A glutamate projecting from a helix marked one end of the site on the target, a stress-response A/B barrel domain-containing protein from Cyanophyceae. The binder was a nanobody. All structures were modeled, and every verdict on binding was a prediction drawn from them rather than a measurement.

Target: MANSVHHIVLFELAAATGTAETQTIIEDGLTLLGAIPGVLKVDLGLKARSDRDVHIKDYQLALYVQLESNAALDTYGPHPNHQEFLKRHKSKWTKVQVVDFFGQ

Starting nanobody: EVQLVESGGGLVQPGGSLTLSCAASGFTFRSAVMAWYRQAPGKKRELVAGIGRRGSPLYMDSVKGRFTISRDNAKNSVYLQMNSLRAEDTAVYYCAAIGLNGRTPAYWGQGTLVTVSS

Numbering ran sequentially along each chain, not by an antibody scheme. Initially, the binder's CDR2 met that glutamate, target Glu27, while CDR3 reached the strand at target Leu40.

## Mutant 1: G99N

Gly99, in the binder's CDR3, had no steady contact with the target. Its replacement by asparagine scored above the start and became the working design. Asn99 only grazed target Leu30 and Val42, so the gain may have come from filling a small gap or restraining the loop.

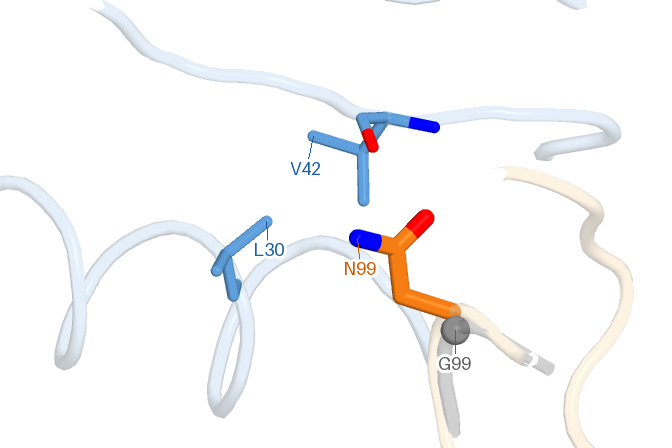
G99N beside target Leu30 and Val42, with the old side chain gray, the new one orange and target residues blue. Throughout, dashed lines are the polar contacts of just the one model drawn; some don't hold up in repeat predictions, and the text doesn't count them.

## Mutant 2: V33P

Proline replaced CDR1's Val33, which rested against target Leu30 and Thr31. The mutant ranked about level and was not kept. Pro33 held both contacts, but the pose shifted: the backbones of binder Arg54 and Ser56 gained hydrogen bonds to target Glu27, while binder Arg53 lost its salt bridge and Tyr37 and Leu58 lost some packing. These changes perhaps canceled out.

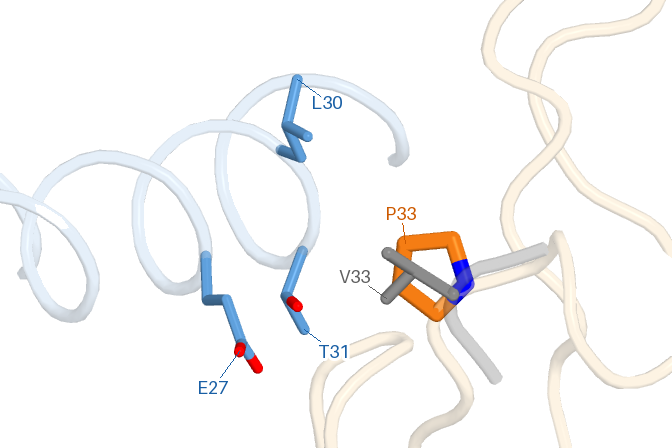
V33P with target Glu27, Leu30 and Thr31.

## Mutant 3: R103L and T104M

In CDR3, Arg103 brushed target Leu40, and the Thr104 hydroxyl hydrogen-bonded to the target backbone from Leu40 to Val42. Replacing both left the prediction essentially unchanged, and the working design stood. Met104 retained only a backbone-to-backbone bond with Leu40, while Leu103 lay against target Lys41, possibly compensating for the missing hydroxyl.

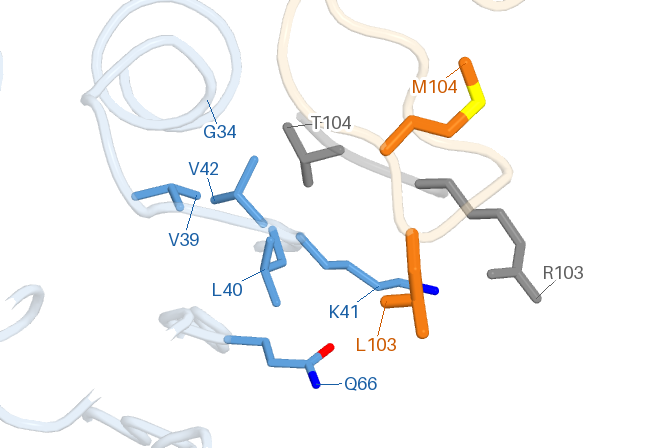
R103L and T104M near target Val39, Leu40, Lys41 and Val42.

## Mutant 4: G50N and L58I

Both replacements fell in CDR2, where Gly50 lightly touched target Thr31 and Leu58 nestled among target Asp28, Leu32 and Arg88. The pair scored far below the working design, and no reliable pose emerged. Added bulk at 50 or a branch nearer the backbone at 58 could have crowded the helix, but neither was tested alone.

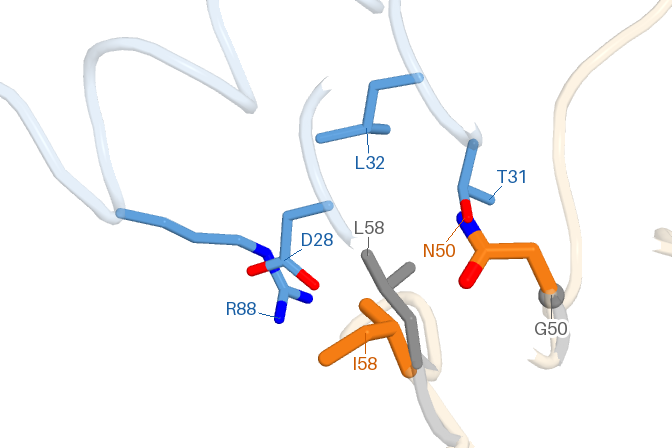
G50N and L58I laid onto the earlier pose, with target Asp28, Thr31, Leu32 and Arg88.

## Mutant 5: V33Y

Binder Val33, against target Leu30 and Thr31, became tyrosine. The calculation disfavored this mutant. Tyr33 leaned on target Glu27 and Leu30, binder Arg53 lost its salt bridge to Glu27, and binder Trp108 left target Ala35. The ring was probably too large here, since Mutant 2 had lost the same bridge at no net cost.

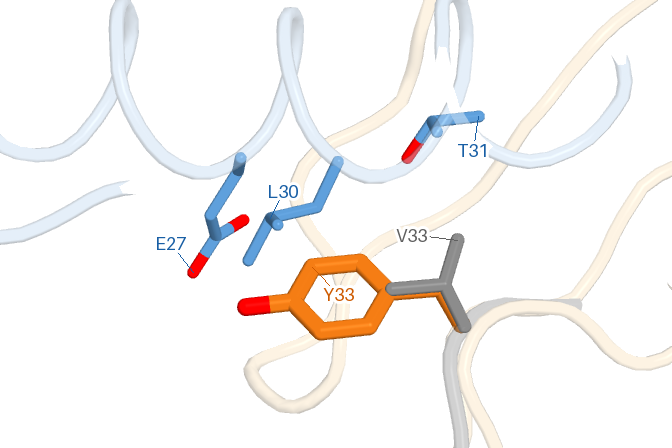
V33Y with target Glu27, Leu30 and Thr31.

## Mutant 6: R53H, L58S, Y59R and T104Y

Binder Arg53 had paired with target Glu27, Leu58 had lain against target Leu32 and its neighbors, the Tyr59 backbone had bonded to target Arg88, and Thr104 had held the target strand. With all four replaced, the design ranked far lower. It could not be placed with confidence, plausibly because several anchors changed together.

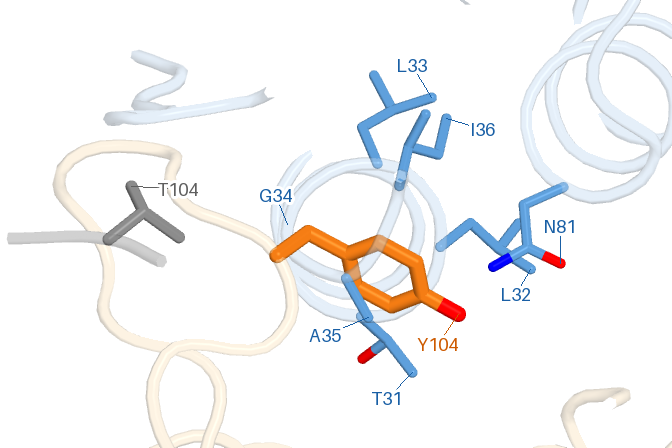
T104Y laid onto the earlier pose, near target Thr31 to Ile36 and Asn81.

## Mutant 7: V33Y and N99W

Aromatic rings replaced binder Val33, on target Leu30 and Thr31, and binder Asn99, just within reach of target Leu30 and Val42. This mutant came out behind in the prediction. Tyr33 contacted target Glu27, Leu30 and Thr31, and Trp99 found no steady partner. The Arg53 and Trp108 losses of Mutant 5 recurred, suggesting that tyrosine accounted for much of the drop.

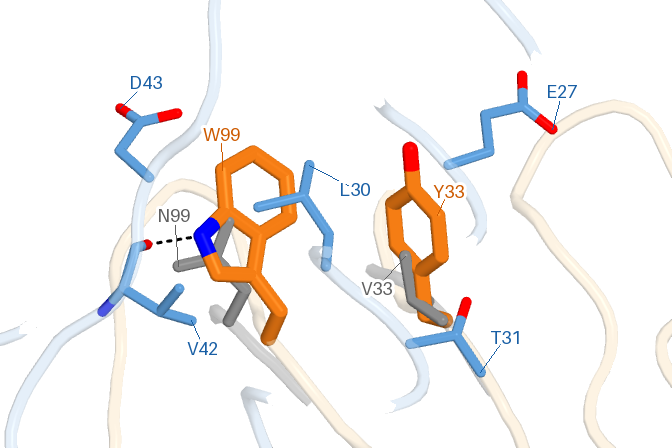
V33Y and N99W with target Glu27, Leu30, Thr31, Val42 and Asp43.

## Mutant 8: A106F

CDR3's Ala106, which sat against target Ala35, became phenylalanine. This single replacement scored far below the working design and left the pose uncertain. A close fit between two alanines likely offered no room for a ring.

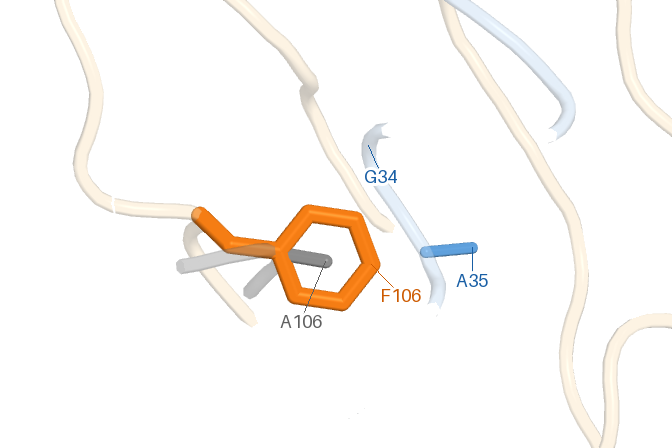
A106F beside target Gly34 and Ala35.

## Mutant 9: R53E and L58D

Acidic residues replaced binder Arg53, the partner of target Glu27, and binder Leu58, which touched target Asp28, Leu32 and Arg88. The calculation strongly disfavored the pair and gave no dependable pose. Repulsion from Glu27 and Asp28 was a plausible cause, as was the loss of leucine's nonpolar surface.

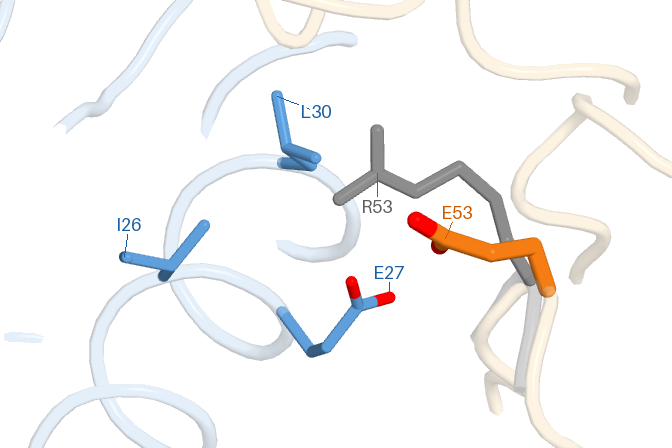
R53E laid onto the earlier pose, with target Ile26, Glu27 and Leu30.

## Mutant 10: L58N and A106S

Binder Leu58, on target Asp28, Leu32 and Arg88, and binder Ala106, on target Ala35, both became polar. The mutant finished far behind in the prediction, without a trustworthy pose. Sizes changed little, so the cost may have come from burying polar groups against nonpolar ones at either position.

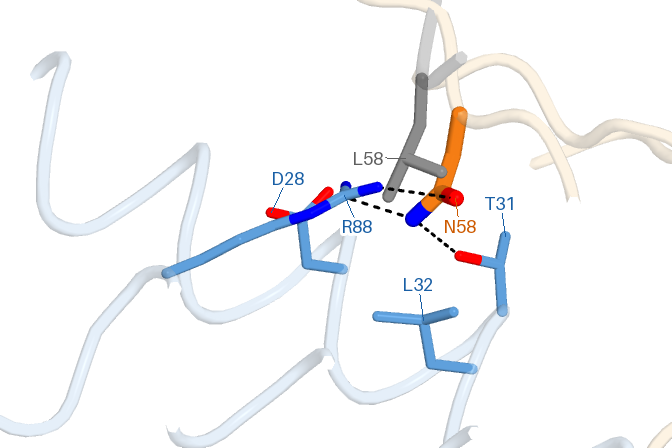
L58N among target Asp28, Thr31, Leu32 and Arg88.

## Mutant 11: P105G

Glycine replaced CDR3's Pro105, which only skimmed target Val39 and Leu40. The mutant ranked higher, and P105G joined G99N in the working design. Gly105 formed a backbone-to-backbone hydrogen bond with Val39. Unlike proline, glycine has an amide hydrogen and a flexible backbone, either of which could have enabled that bond.

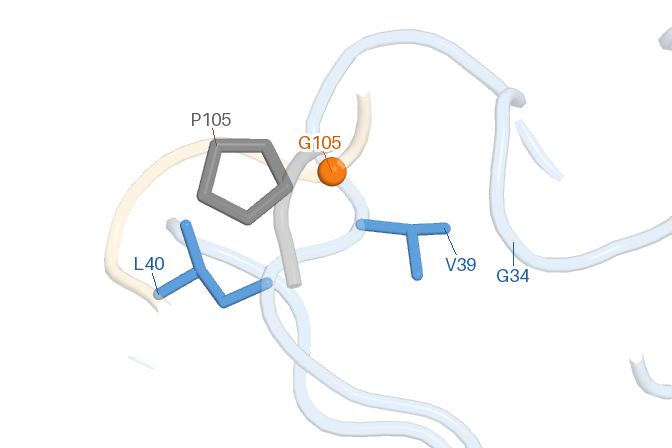
P105G with target Gly34, Val39 and Leu40.

## Mutant 12: L58W

Binder Leu58, seated among target Asp28, Leu32 and Arg88, was exchanged for tryptophan. The result scored far below the working design, with no convincing placement on the target. The indole was probably too bulky for the space leucine occupied.

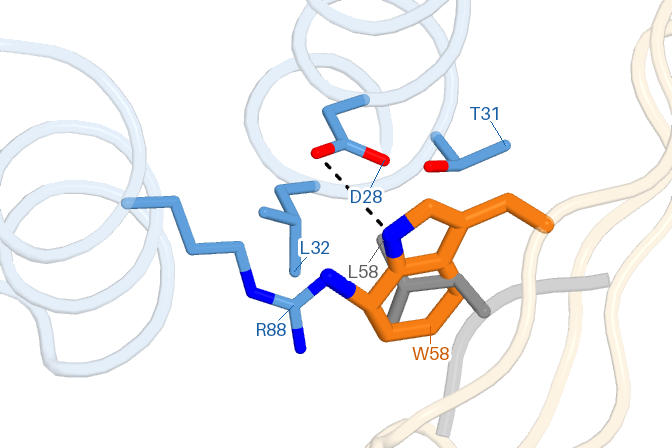
L58W among target Asp28, Thr31, Leu32 and Arg88.

## Mutant 13: V33P and S56T

Binder Val33 now rested on target Thr31 alone, and CDR2's Ser56 had no steady contact. The double replacement was favored by the calculation and carried forward. Pro33 covered target Leu30 and Thr31. Thr56 lay against target Glu27 and hydrogen-bonded to it through both backbone and side chain, while binder Arg54 added packing and a backbone bond there.

Proline alone had made little difference earlier, which pointed to threonine or the combination. However, S56T was never isolated, and the working design had since changed.

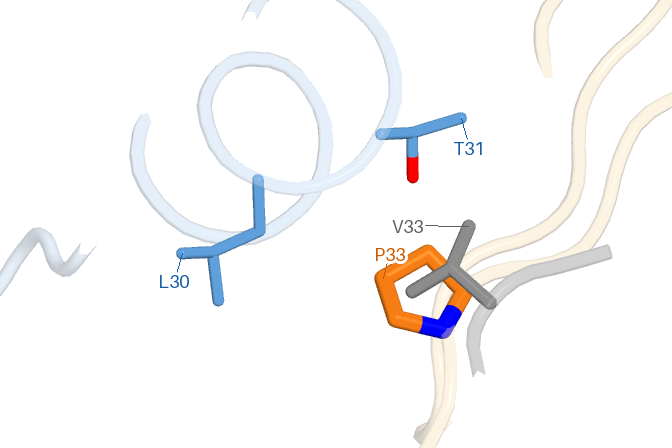
V33P against target Leu30 and Thr31.

## Mutant 14: R54L

Leucine replaced CDR2's Arg54, which touched target Glu27 and bonded to it through the backbone. The mutant scored about even and was set aside. Leu54 preserved both interactions and also reached target Gln23. Because the hydrogen bond came from the main chain, the side chain apparently mattered little.

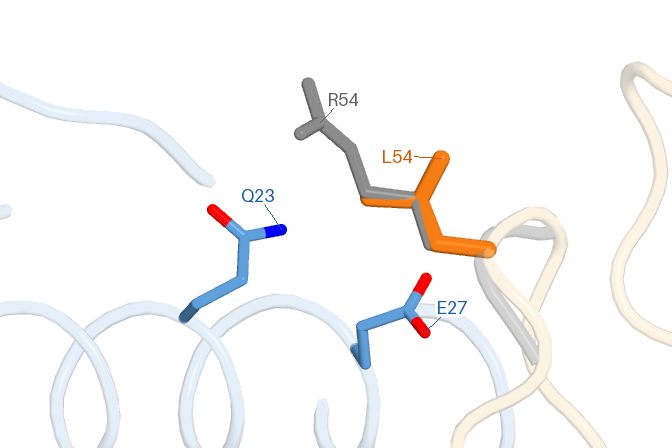
R54L with target Gln23 and Glu27.

## Mutant 15: R54L, N101R, R103V and T104P

Binder Arg54 lay on target Glu27 and Asn101 on target Lys41. Binder Arg103 grazed target Leu40, and Thr104 by now only brushed target Val39 and Leu40. The four replacements came out ahead in the prediction and entered the working design.

Leu54 again added target Gln23, Arg101 had no steady contact, Val103 remained peripheral, and Pro104 settled on Leu40. Proline may have steadied the loop, but no single replacement could be credited, and R54L alone had been neutral.

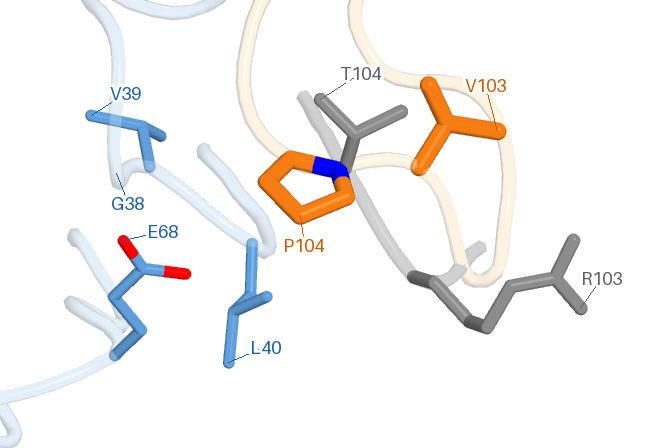
R103V and T104P near target Gly38, Val39, Leu40 and Glu68.

## Mutant 16: R53K, G55H, G105W and A106I

The backbones of binder Arg53 and Gly55 bonded to target Glu27, Gly105 paired with target Val39, and Ala106 met target Ala35. Replacing all four produced a mutant that ranked far lower and lacked a credible pose. Crowding at the three small residues seemed likely, in keeping with A106F, though the individual effects were unresolved.

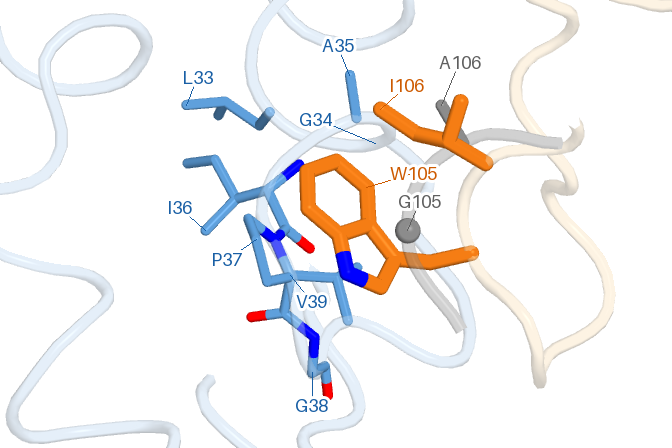
G105W and A106I laid onto the earlier pose, along target Leu33 to Val39.

## The final design

Mutant 15 was the overall best and ranked far higher than the start in predicted binding. It carried V33P, R54L, S56T, G99N, N101R, R103V, T104P and P105G.

Final nanobody: EVQLVESGGGLVQPGGSLTLSCAASGFTFRSAPMAWYRQAPGKKRELVAGIGRLGTPLYMDSVKGRFTISRDNAKNSVYLQMNSLRAEDTAVYYCAAINLRGVPGAYWGQGTLVTVSS

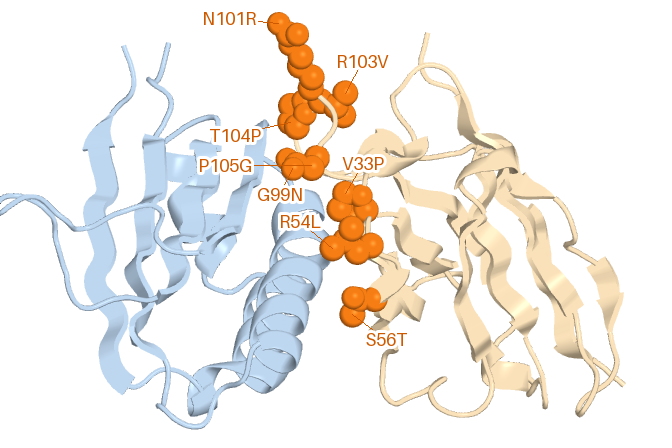
The final complex, with the target pale blue, the binder pale orange and side chains that differ from the start as orange spheres.

The predictions favored a CDR2 that surrounded target Glu27 with backbone hydrogen bonds from residues 53 to 56, plus a threonine hydroxyl at 56. A salt bridge there was dispensable. Along the same helix, they favored nonpolar binder residues of modest size: proline or valine at 33, leucine at 58 and alanine at 106. Near the target strand, the preferred binder had Asn99 bonded to the Val42 backbone, Pro104 on Leu40 and Gly105 paired with Val39.

Binder Ile98 also lay on the helix, and framework residues Tyr37, Met60 and Asp61 met target Asn81, Glu84 and Lys87, respectively, though none of these was varied.

The calculation disfavored aromatic rings at binder positions 33, 58 and 106, as well as paired acids at 53 and 58 and paired polar residues at 58 and 106. Every mutant that gave up Leu58 ranked far lower, although only tryptophan was tested there alone.